The target is a bacterial transcriptional regulator of the Cro/CI family.

Target sequence: MLDTKGGQDTAMDTISAIKTRILRLCAERNITINKLATMSALPPSSVKNILYGKSTDPKISTIKKICDGLDMTLIDFFDAPEFENLEPEIK

Starting nanobody, numbered sequentially along its chain: QLQLVESGGGLVQAGGSLRLSCTASGSTIMMGWFRQGPGKEREFVAVIIIEERFTYYVDSVKGRFTISRDNAKNTLYLQMNSLKSEDTAVYYCAAVASYEDGEFYWGKGTRVTVSS

Backbone model:
């Protein structure tokens, strides 16, 4: 049984937050992962590598293409609960 | 290929509660609920992203609806409390099976009617 609160109780690493944001945007807009790639002028593999965890450090230009495909800003992408409690990158 | 079967819809008085269930025939990475009210387009209600244990709700249901999942039964739930007439809709379960597939799979829907 999951928590009734939105978001999560433990810190996410940065790539997991990016994955989660993309997946939530797909759900909210009723679009598939393949459709998102097409809308963003990206190969499906580029989006799937982020989601599958093969790309742990995606380029900011890839994130911007996803934003362009979704008609949103980088500010809108990152102003989200997925990014509010991230694990530090400096370890 | 992935099959989703919803249940739990029905007629309920405003202020009442109902729990929807959705059983998936295989593994999923993301599951959610959508609804389509009379004369309206289908709208997002709630989602769970399974590996990250992240849940998110449309604003109109926050605090009233709770999405949850029983991993052992491969079953998604939507607990709907404090129901309003505006919640009247056909509720659809949706899921993504894998990142490789990337497609949404949909149930046939279960009808919820909230009477005053």
């Amino acid at each position: 049984m999951l928590d009734t609160k939105g978001g999560q109780d433990t810190a996410m690493d940065t790539i997991s937050a990016i994955k989660t944001r993309i997946l939530r945007l797909c759900a909210e807009r009723n679009i598939t992962i393949n459709k998102l790639a097409t809308m963003s002028a990206l190969p499906p593999s580029s989006v799937k590598n982020i989601l599958y965890g093969k790309s742990t450090d995606p380029k900011i230009s890839t994130i911007k293409k996803i934003c362009d495909g979704l008609d949103m800003t980088l500010i809108d992408f990152f102003d989200a609960p997925e990014f509010e409690n991230l694990e530090p990158e400096i370890k | 290929q992935l099959q989703l079967v919803e249940s739990g819809g029905g007629l309920v008085q405003a202020g009442g509660s109902l729990r929807l269930s959705c059983t998936a025939s295989g593994s999923t990475i993301m599951m959610g609920w959508f609804r389509q009210g009379p004369g309206k387009e289908r709208e997002f209600v709630a989602v769970i992203i399974i590996e990250e244990r992240f849940t998110y709700y449309v604003d109109s249901v926050k605090g009233r609806f709770t999405i949850s999942r029983d991993n052992a039964k491969n079953t998604l739930y939507l607990q709907m409390n404090s129901l309003k007439s505006e919640d009247t809709a056909v509720y659809y379960c949706a899921a993504v099976a894998s990142y490789e597939d990337g497609e949404f799979y949909w149930g046939k829907g279960t009808r919820v009617t909230v009477s005053s």

All structures and binding effects here are computed predictions, not measurements.

The first trial changes Y to N at position 56, at the edge of the binder's CDR2. The tyrosine hydrogen-bonds to target R24 and lies against both R24 and E28. Predicted affinity falls sharply versus the starting design, which remains the template, the best design so far and the base for further substitutions. The variant cannot be placed reliably on the target. Asparagine is still polar, but probably lacks the reach and broad surface of the ring.

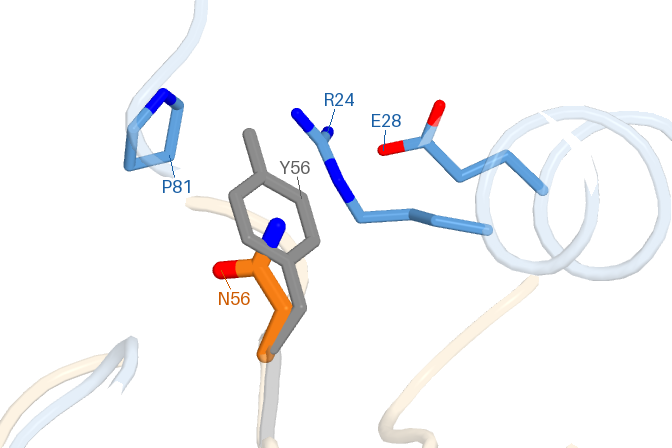
Y to N at position 56, overlaid on the template's pose, with the old side chain gray, the new one orange and target R24, E28 and P81 blue. Here and below, any dashes link polar atoms that lie close in one sampled model; the discussion ignores those that don't recur across predictions.

Trial 2 changes M to V at position 30, in CDR1, where methionine touches target L23 and A27. The predicted binding verdict is neutral, and the template keeps methionine. Valine holds on to L23 but no longer reaches A27, suggesting that this particular contact adds little.

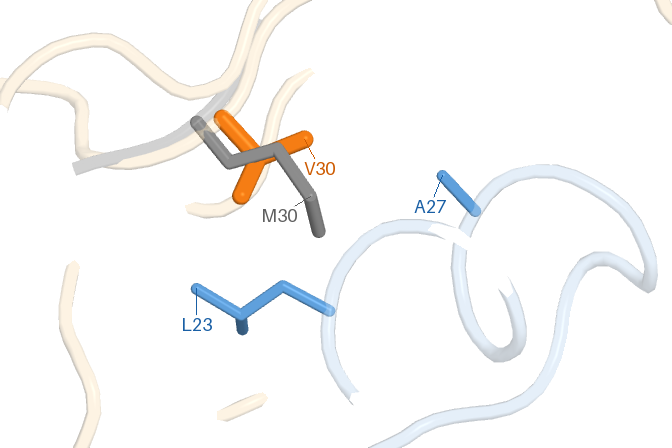
M to V at position 30, with target L23 and A27.

Trial 3 combines F to Y at position 54 in CDR2 with S to D at position 98 and F to D at position 104 in CDR3. F54 rests against target G7, T20, R24 and E82, S98 has no steady partner, and F104 covers target A27, N30, I31 and T32. Together, the substitutions are predicted to make the binder far more potent, and all three enter the template.

Y54 now meets target M12, T20 and E82, D98 grazes target Y52, and D104 touches only target T32. Elsewhere, binder I29 gains target L23 and Y52, and binder E52 gains target S16, while binder Y99 loses its packing against target L23, L51 and Y52. The more polar side chains may let the loops settle more favorably, but no single substitution can take the credit.

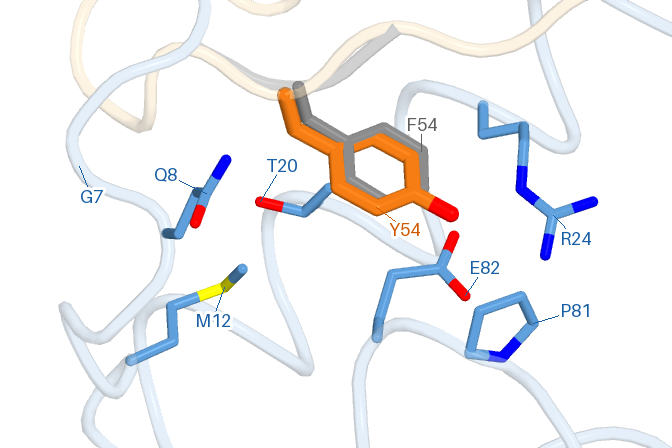
F to Y at position 54, with target G7, Q8, M12, T20, R24, P81 and E82.

Trial 4 changes V to Y at position 47, V to Y at position 96 and G to A at position 102. V47, at the start of CDR2, touches target A27. In CDR3, V96 brushes target I33 and Y52, and the G102 backbone hydrogen-bonds to target I33 and N34. Modelled affinity is greatly diminished versus the template, which stands. No dependable binding arrangement emerges. All three residues grow, so crowding is plausible, though its source is unresolved.

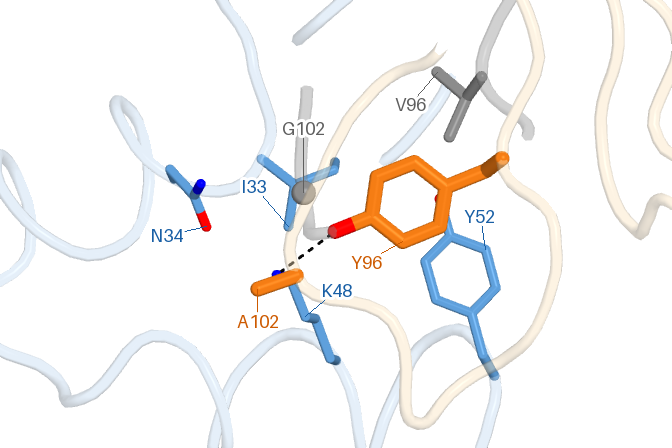
V to Y at position 96 and G to A at position 102, with target I33, N34, K48 and Y52.

Trial 5 changes I to L at position 29, E to A at position 51 and R to G at position 53. I29, in CDR1, contacts target L23 and Y52. In CDR2, E51 forms a salt bridge with target K19, while R53 has no lasting contact. For this set, the computed verdict is strongly unfavorable, and none is kept. L29 retains only target Y52, A51 scarcely reaches K19, and binder Y56 loses its hydrogen bond to target R24. Lost packing, lost charge pairing and a looser loop could each contribute.

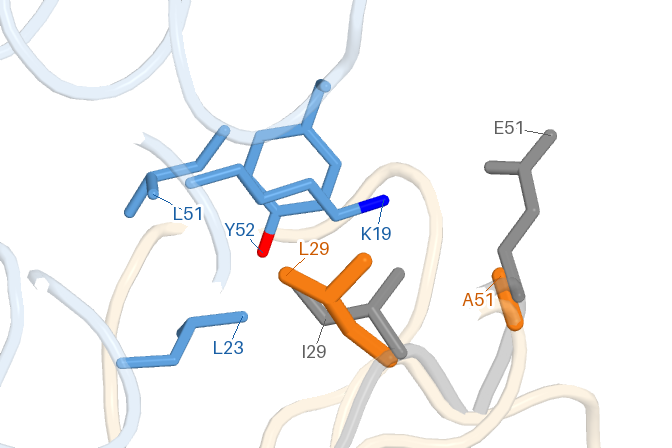
I to L at position 29 and E to A at position 51, with target K19, L23, L51 and Y52.

Trial 6 changes D to S at position 104, where aspartate sits against target T32. The substitution is expected to leave the binder less potent than the template, so aspartate stays. Serine only skims T32. Binder Y54 gains hydrogen bonds to target R24 and E82, but binder I29 loses target L23 and Y52, and binder M30 loses target A27. The cost may therefore come partly through weaker CDR1 packing.

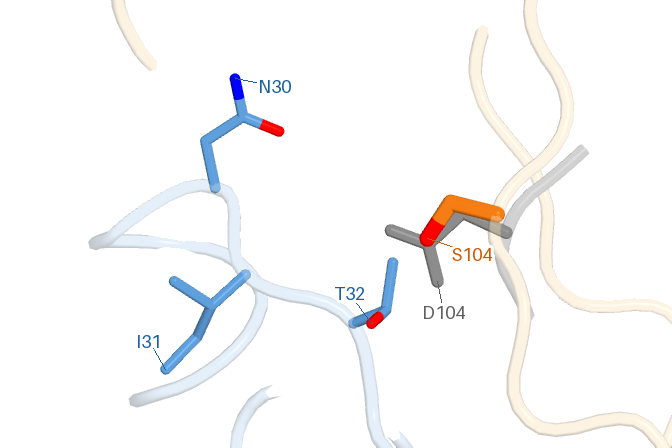
D to S at position 104, with target N30, I31 and T32.

Trial 7 takes R to G at position 53 on its own, removing a side chain with no consistent target partner. Predicted affinity drops far below that of the template, which is retained. Glycine finds no partner either, but the binder shifts and its E52 loses target M12. Arginine may support the shape of CDR2, which flexible glycine would loosen. This substitution could be enough to explain trial 5, leaving the effects of the other two unknown.

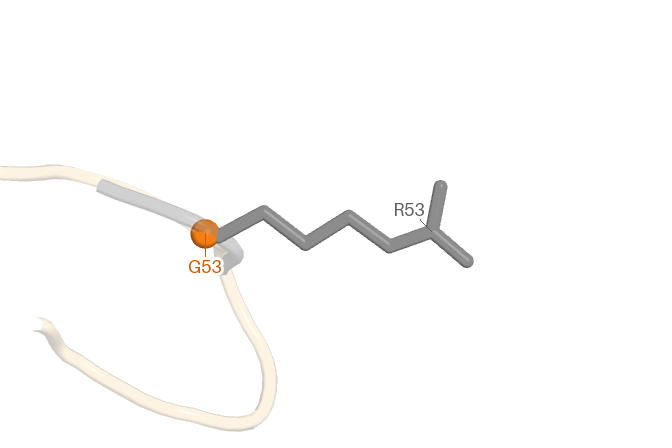
R to G at position 53, with the template overlaid on the new pose and no target residue near enough to draw.

Trial 8 changes I to S at position 49, D to V at position 98 and E to I at position 100. I49, in CDR2, nestles against target T20 and L23, and D98 lightly touches target Y52. E100, in CDR3, also contacts Y52, forms a salt bridge with target K54 and hydrogen-bonds through its backbone to target K48. The modelled verdict on the trio is strongly unfavorable, and the template is unchanged. The variant's placement is uncertain. Losing a hydrophobic contact and a charge pair together is a plausible cause.

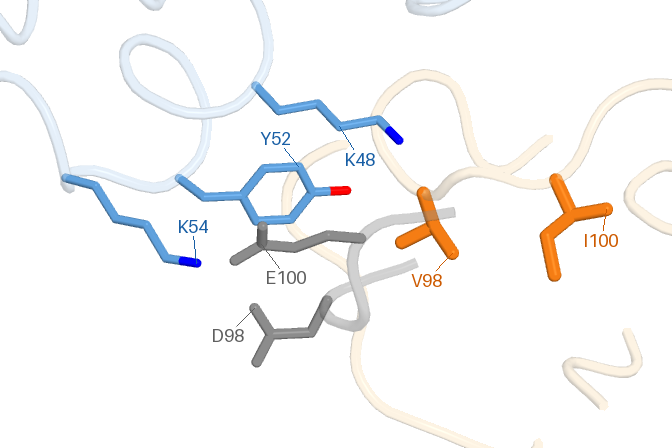
E to I at position 100 and D to V at position 98, overlaid on the template's pose, with target K48, Y52 and K54.

Trial 9 changes G to S at position 102, whose backbone pairs with that of target I33 and N34. Serine is predicted to render the binder far less potent and is not carried forward. The binder adopts a different pose, with S102 against target P44. The close backbone pairing probably needs glycine's small size or its unusual backbone angles.

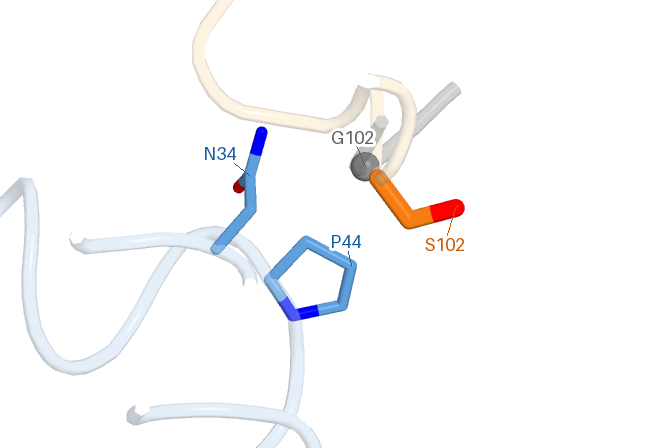
G to S at position 102, with the template overlaid on the new pose beside target N34 and P44.

Trial 10 changes D to R at position 104, reversing the charge next to target T32. Computed affinity is much lower than the template's, and aspartate remains. Arginine hydrogen-bonds to target N30 and the backbone of target C26 and I31, and binder Y54 and Y99 also gain contacts. Yet binder I29 and M30 lose the same packing as with serine. Aspartate may help seat the binder so that CDR1 meets the target, a benefit the new hydrogen bonds apparently cannot replace.

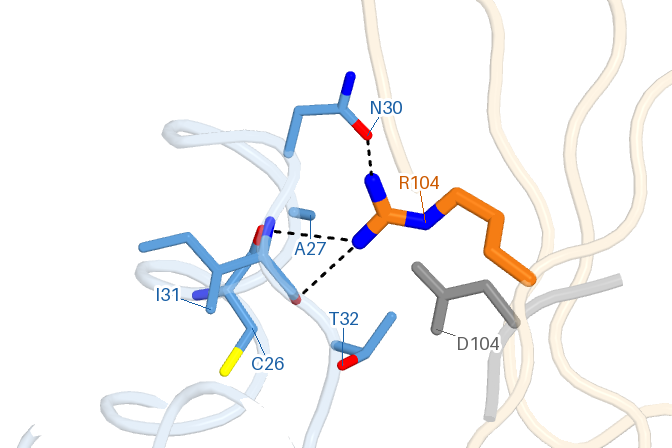
D to R at position 104, with target C26, A27, N30, I31 and T32.

Trial 11 changes R to Y at position 53, the CDR2 site without a stable target contact. Here the predicted verdict is strongly unfavorable, so the template keeps arginine. The modelled complex is too uncertain to assign contacts. Since both tiny glycine and bulky tyrosine fare poorly, flexibility alone is an unlikely explanation. Arginine's charge or its interactions within the binder may matter, but the target contacts do not settle this.

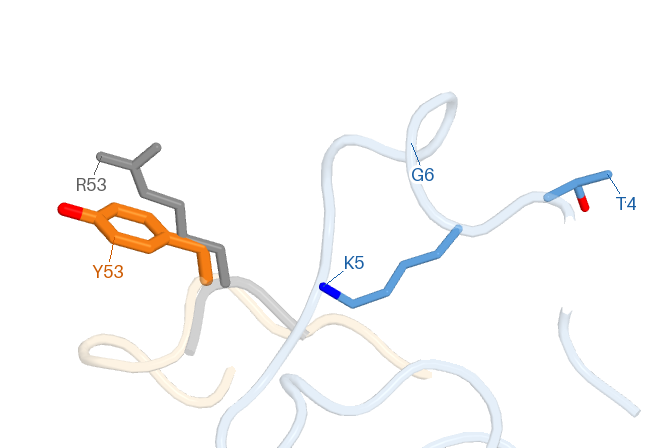
R to Y at position 53, with target T4, K5 and G6.

Trial 12 changes A to P at position 97, in CDR3, where the backbone hydrogen-bonds to target Y52. Proline is expected to make the binder more potent, and this variant becomes the template. The bond to Y52 persists, and binder Y54 gains a hydrogen bond to target E82. Proline restricts backbone rotation, so it may hold CDR3 in a shape that already suits the target.

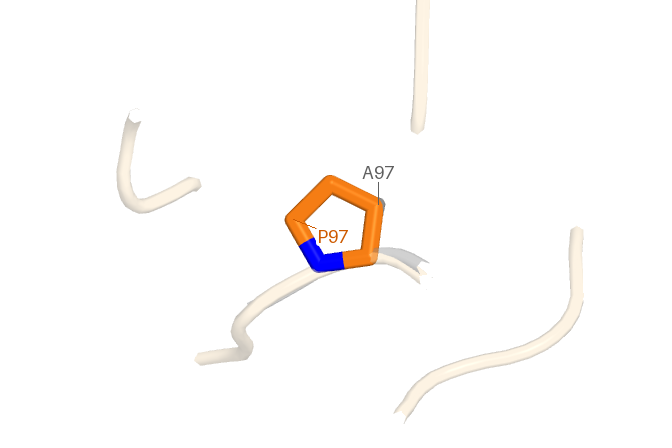
A to P at position 97, with no target residue near enough to draw.

Trial 13 changes Y to K at position 54, Y to R at position 56 and V to L at position 96. Y54 touches target T20 and bonds to E82, Y56 spans target R24 and E28, and V96 has only glancing contact with target I33 and Y52. Predicted affinity is greatly diminished, and the template stands. No trustworthy pose results. Although the target offers acidic partners, the new positive charges may be repelled by its R24, and two aromatic surfaces disappear at once.

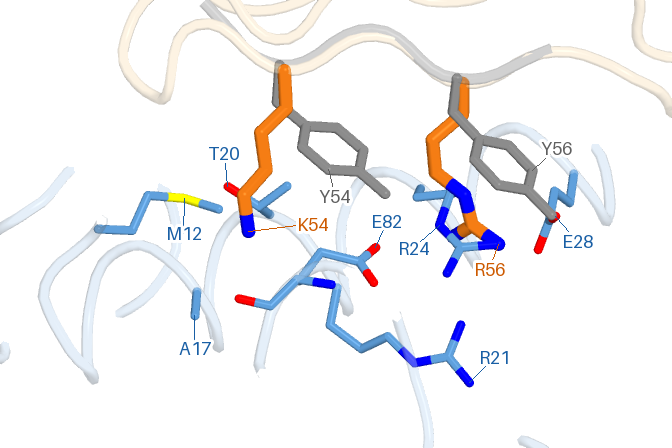
Y to R at position 56 and Y to K at position 54, overlaid on the template's pose, with target M12, A17, T20, R21, R24, E28 and E82.

Trial 14 changes Y to D at position 56, replacing the ring that lies across target R24 and E28. For this substitution, the computed verdict is strongly unfavorable, and tyrosine stays. Aspartate forms a salt bridge with R24 but brings its negative charge close to E28. Repulsion may offset the bridge, though the poor result with neutral asparagine suggests that losing the ring is the shared problem.

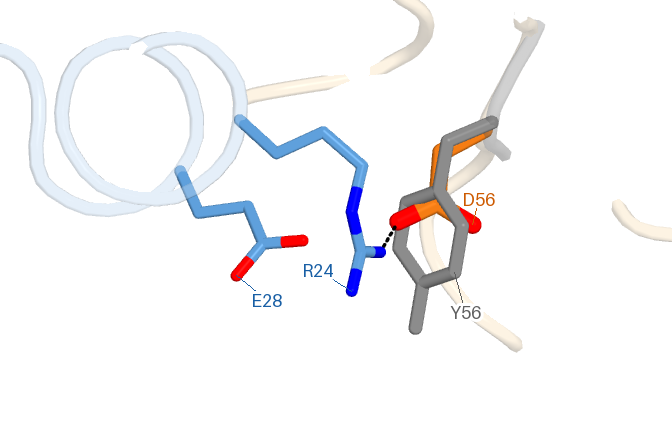
Y to D at position 56, with target R24 and E28.

Trial 15 changes E to V at position 100, where glutamate engages target K48, Y52 and K54. Valine is predicted to leave the binder less potent than the template and is not adopted. It rests against K48 and Y52, but both the K54 salt bridge and the backbone hydrogen bond to K48 are gone. Nonpolar contact seems an incomplete replacement for charge pairing beside these two lysines.

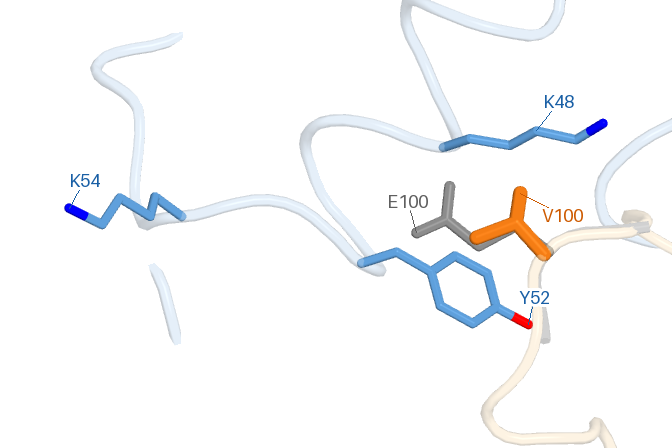
E to V at position 100, with target K48, Y52 and K54.

Trial 16 changes D to N at position 101, a CDR3 residue whose backbone hydrogen-bonds to target N34. Modelled affinity is diminished versus the template, which keeps aspartate. The N34 bond survives and binder Y56 gains one to target E28, but binder E100 loses its backbone bond to target K48. As the two side chains are similar in size, the negative charge may be what helps keep this loop near K48.

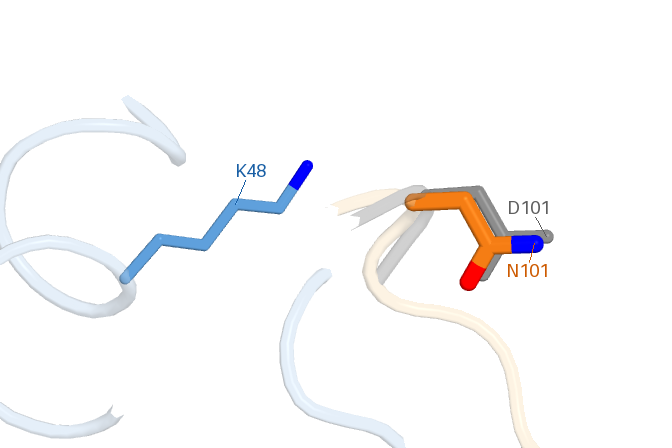
D to N at position 101, with target K48.

Trial 17 changes I to N at position 49, where isoleucine presses against T20 and L23 on a target helix. The predicted binding verdict is strongly unfavorable, and isoleucine is retained. The variant has no well-defined position on the target. A polar amide probably suits this hydrophobic contact poorly, which also fits the result with serine among the substitutions of trial 8.

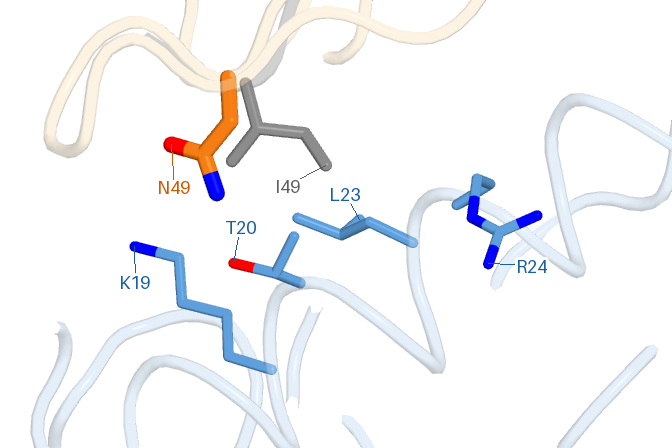
I to N at position 49, overlaid on the template's pose, with target K19, T20, L23 and R24.

Trial 18 changes G to P at position 102, the backbone partner of target I33 and N34. Proline is expected to render the binder far less potent, and the template stays as it is. P102 touches N34 without hydrogen bonding. Binder E100 also loses its bond to target K48, and binder D101 and E103 lose theirs to N34, while binder Y54 and Y56 gain bonds elsewhere. Proline has no backbone NH to donate and, like serine, probably cannot reproduce glycine's close fit.

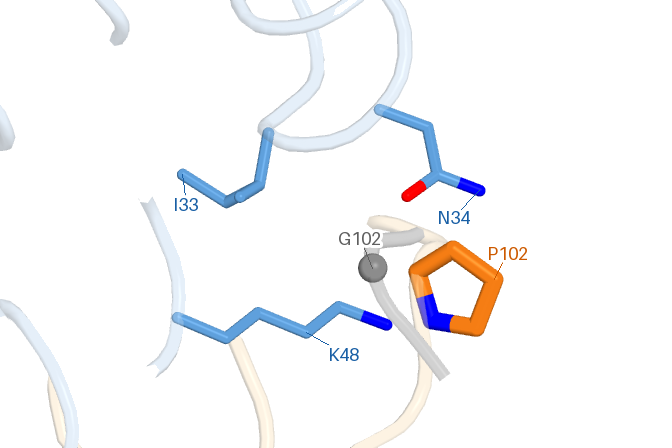
G to P at position 102, with target I33, N34 and K48.

The best design overall comes from trial 12. It carries F to Y at position 54, A to P at position 97, S to D at position 98 and F to D at position 104. Its predicted binding is far better than the starting design's, and its interface is modelled with confidence.

Final sequence: QLQLVESGGGLVQAGGSLRLSCTASGSTIMMGWFRQGPGKEREFVAVIIIEERYTYYVDSVKGRFTISRDNAKNTLYLQMNSLKSEDTAVYYCAAVPDYEDGEDYWGKGTRVTVSS

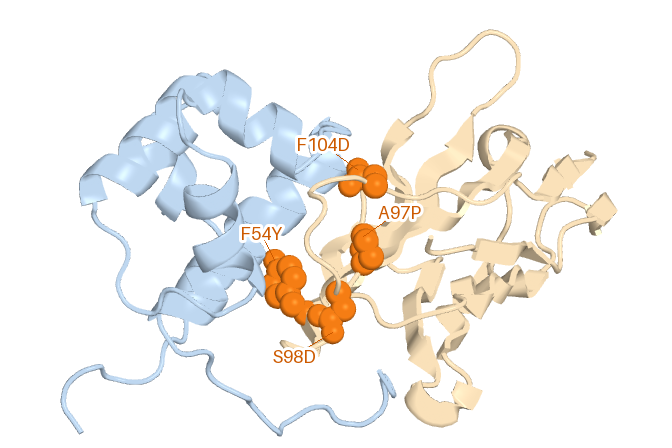
The final complex, with the target pale blue, the binder pale orange and side chains that differ from the start as orange spheres.

The predictions favor a binder that covers target T20, L23 and A27 with hydrophobic side chains. Binder I49 is the clearest case, joined by I29, M30, F34, F44 and V47, with valine tolerated at position 30. Around that patch, they favor tyrosine at position 56 against target R24 and E28. Binder Y54 reaches target E82, and binder E51 and E52 pair with target K19, although their individual worth is untested.

In CDR3, the predictions favor proline at 97, glycine at 102 for backbone pairing with target I33 and N34, glutamate at 100 facing target K54, and aspartate at 101 and 104. They argue against a polar residue at 49, a short polar replacement for the ring at 56, a side chain at 102, and removing the negative charge at 100, 101 or 104. They also favor keeping binder R53, even though it has no steady contact with the target.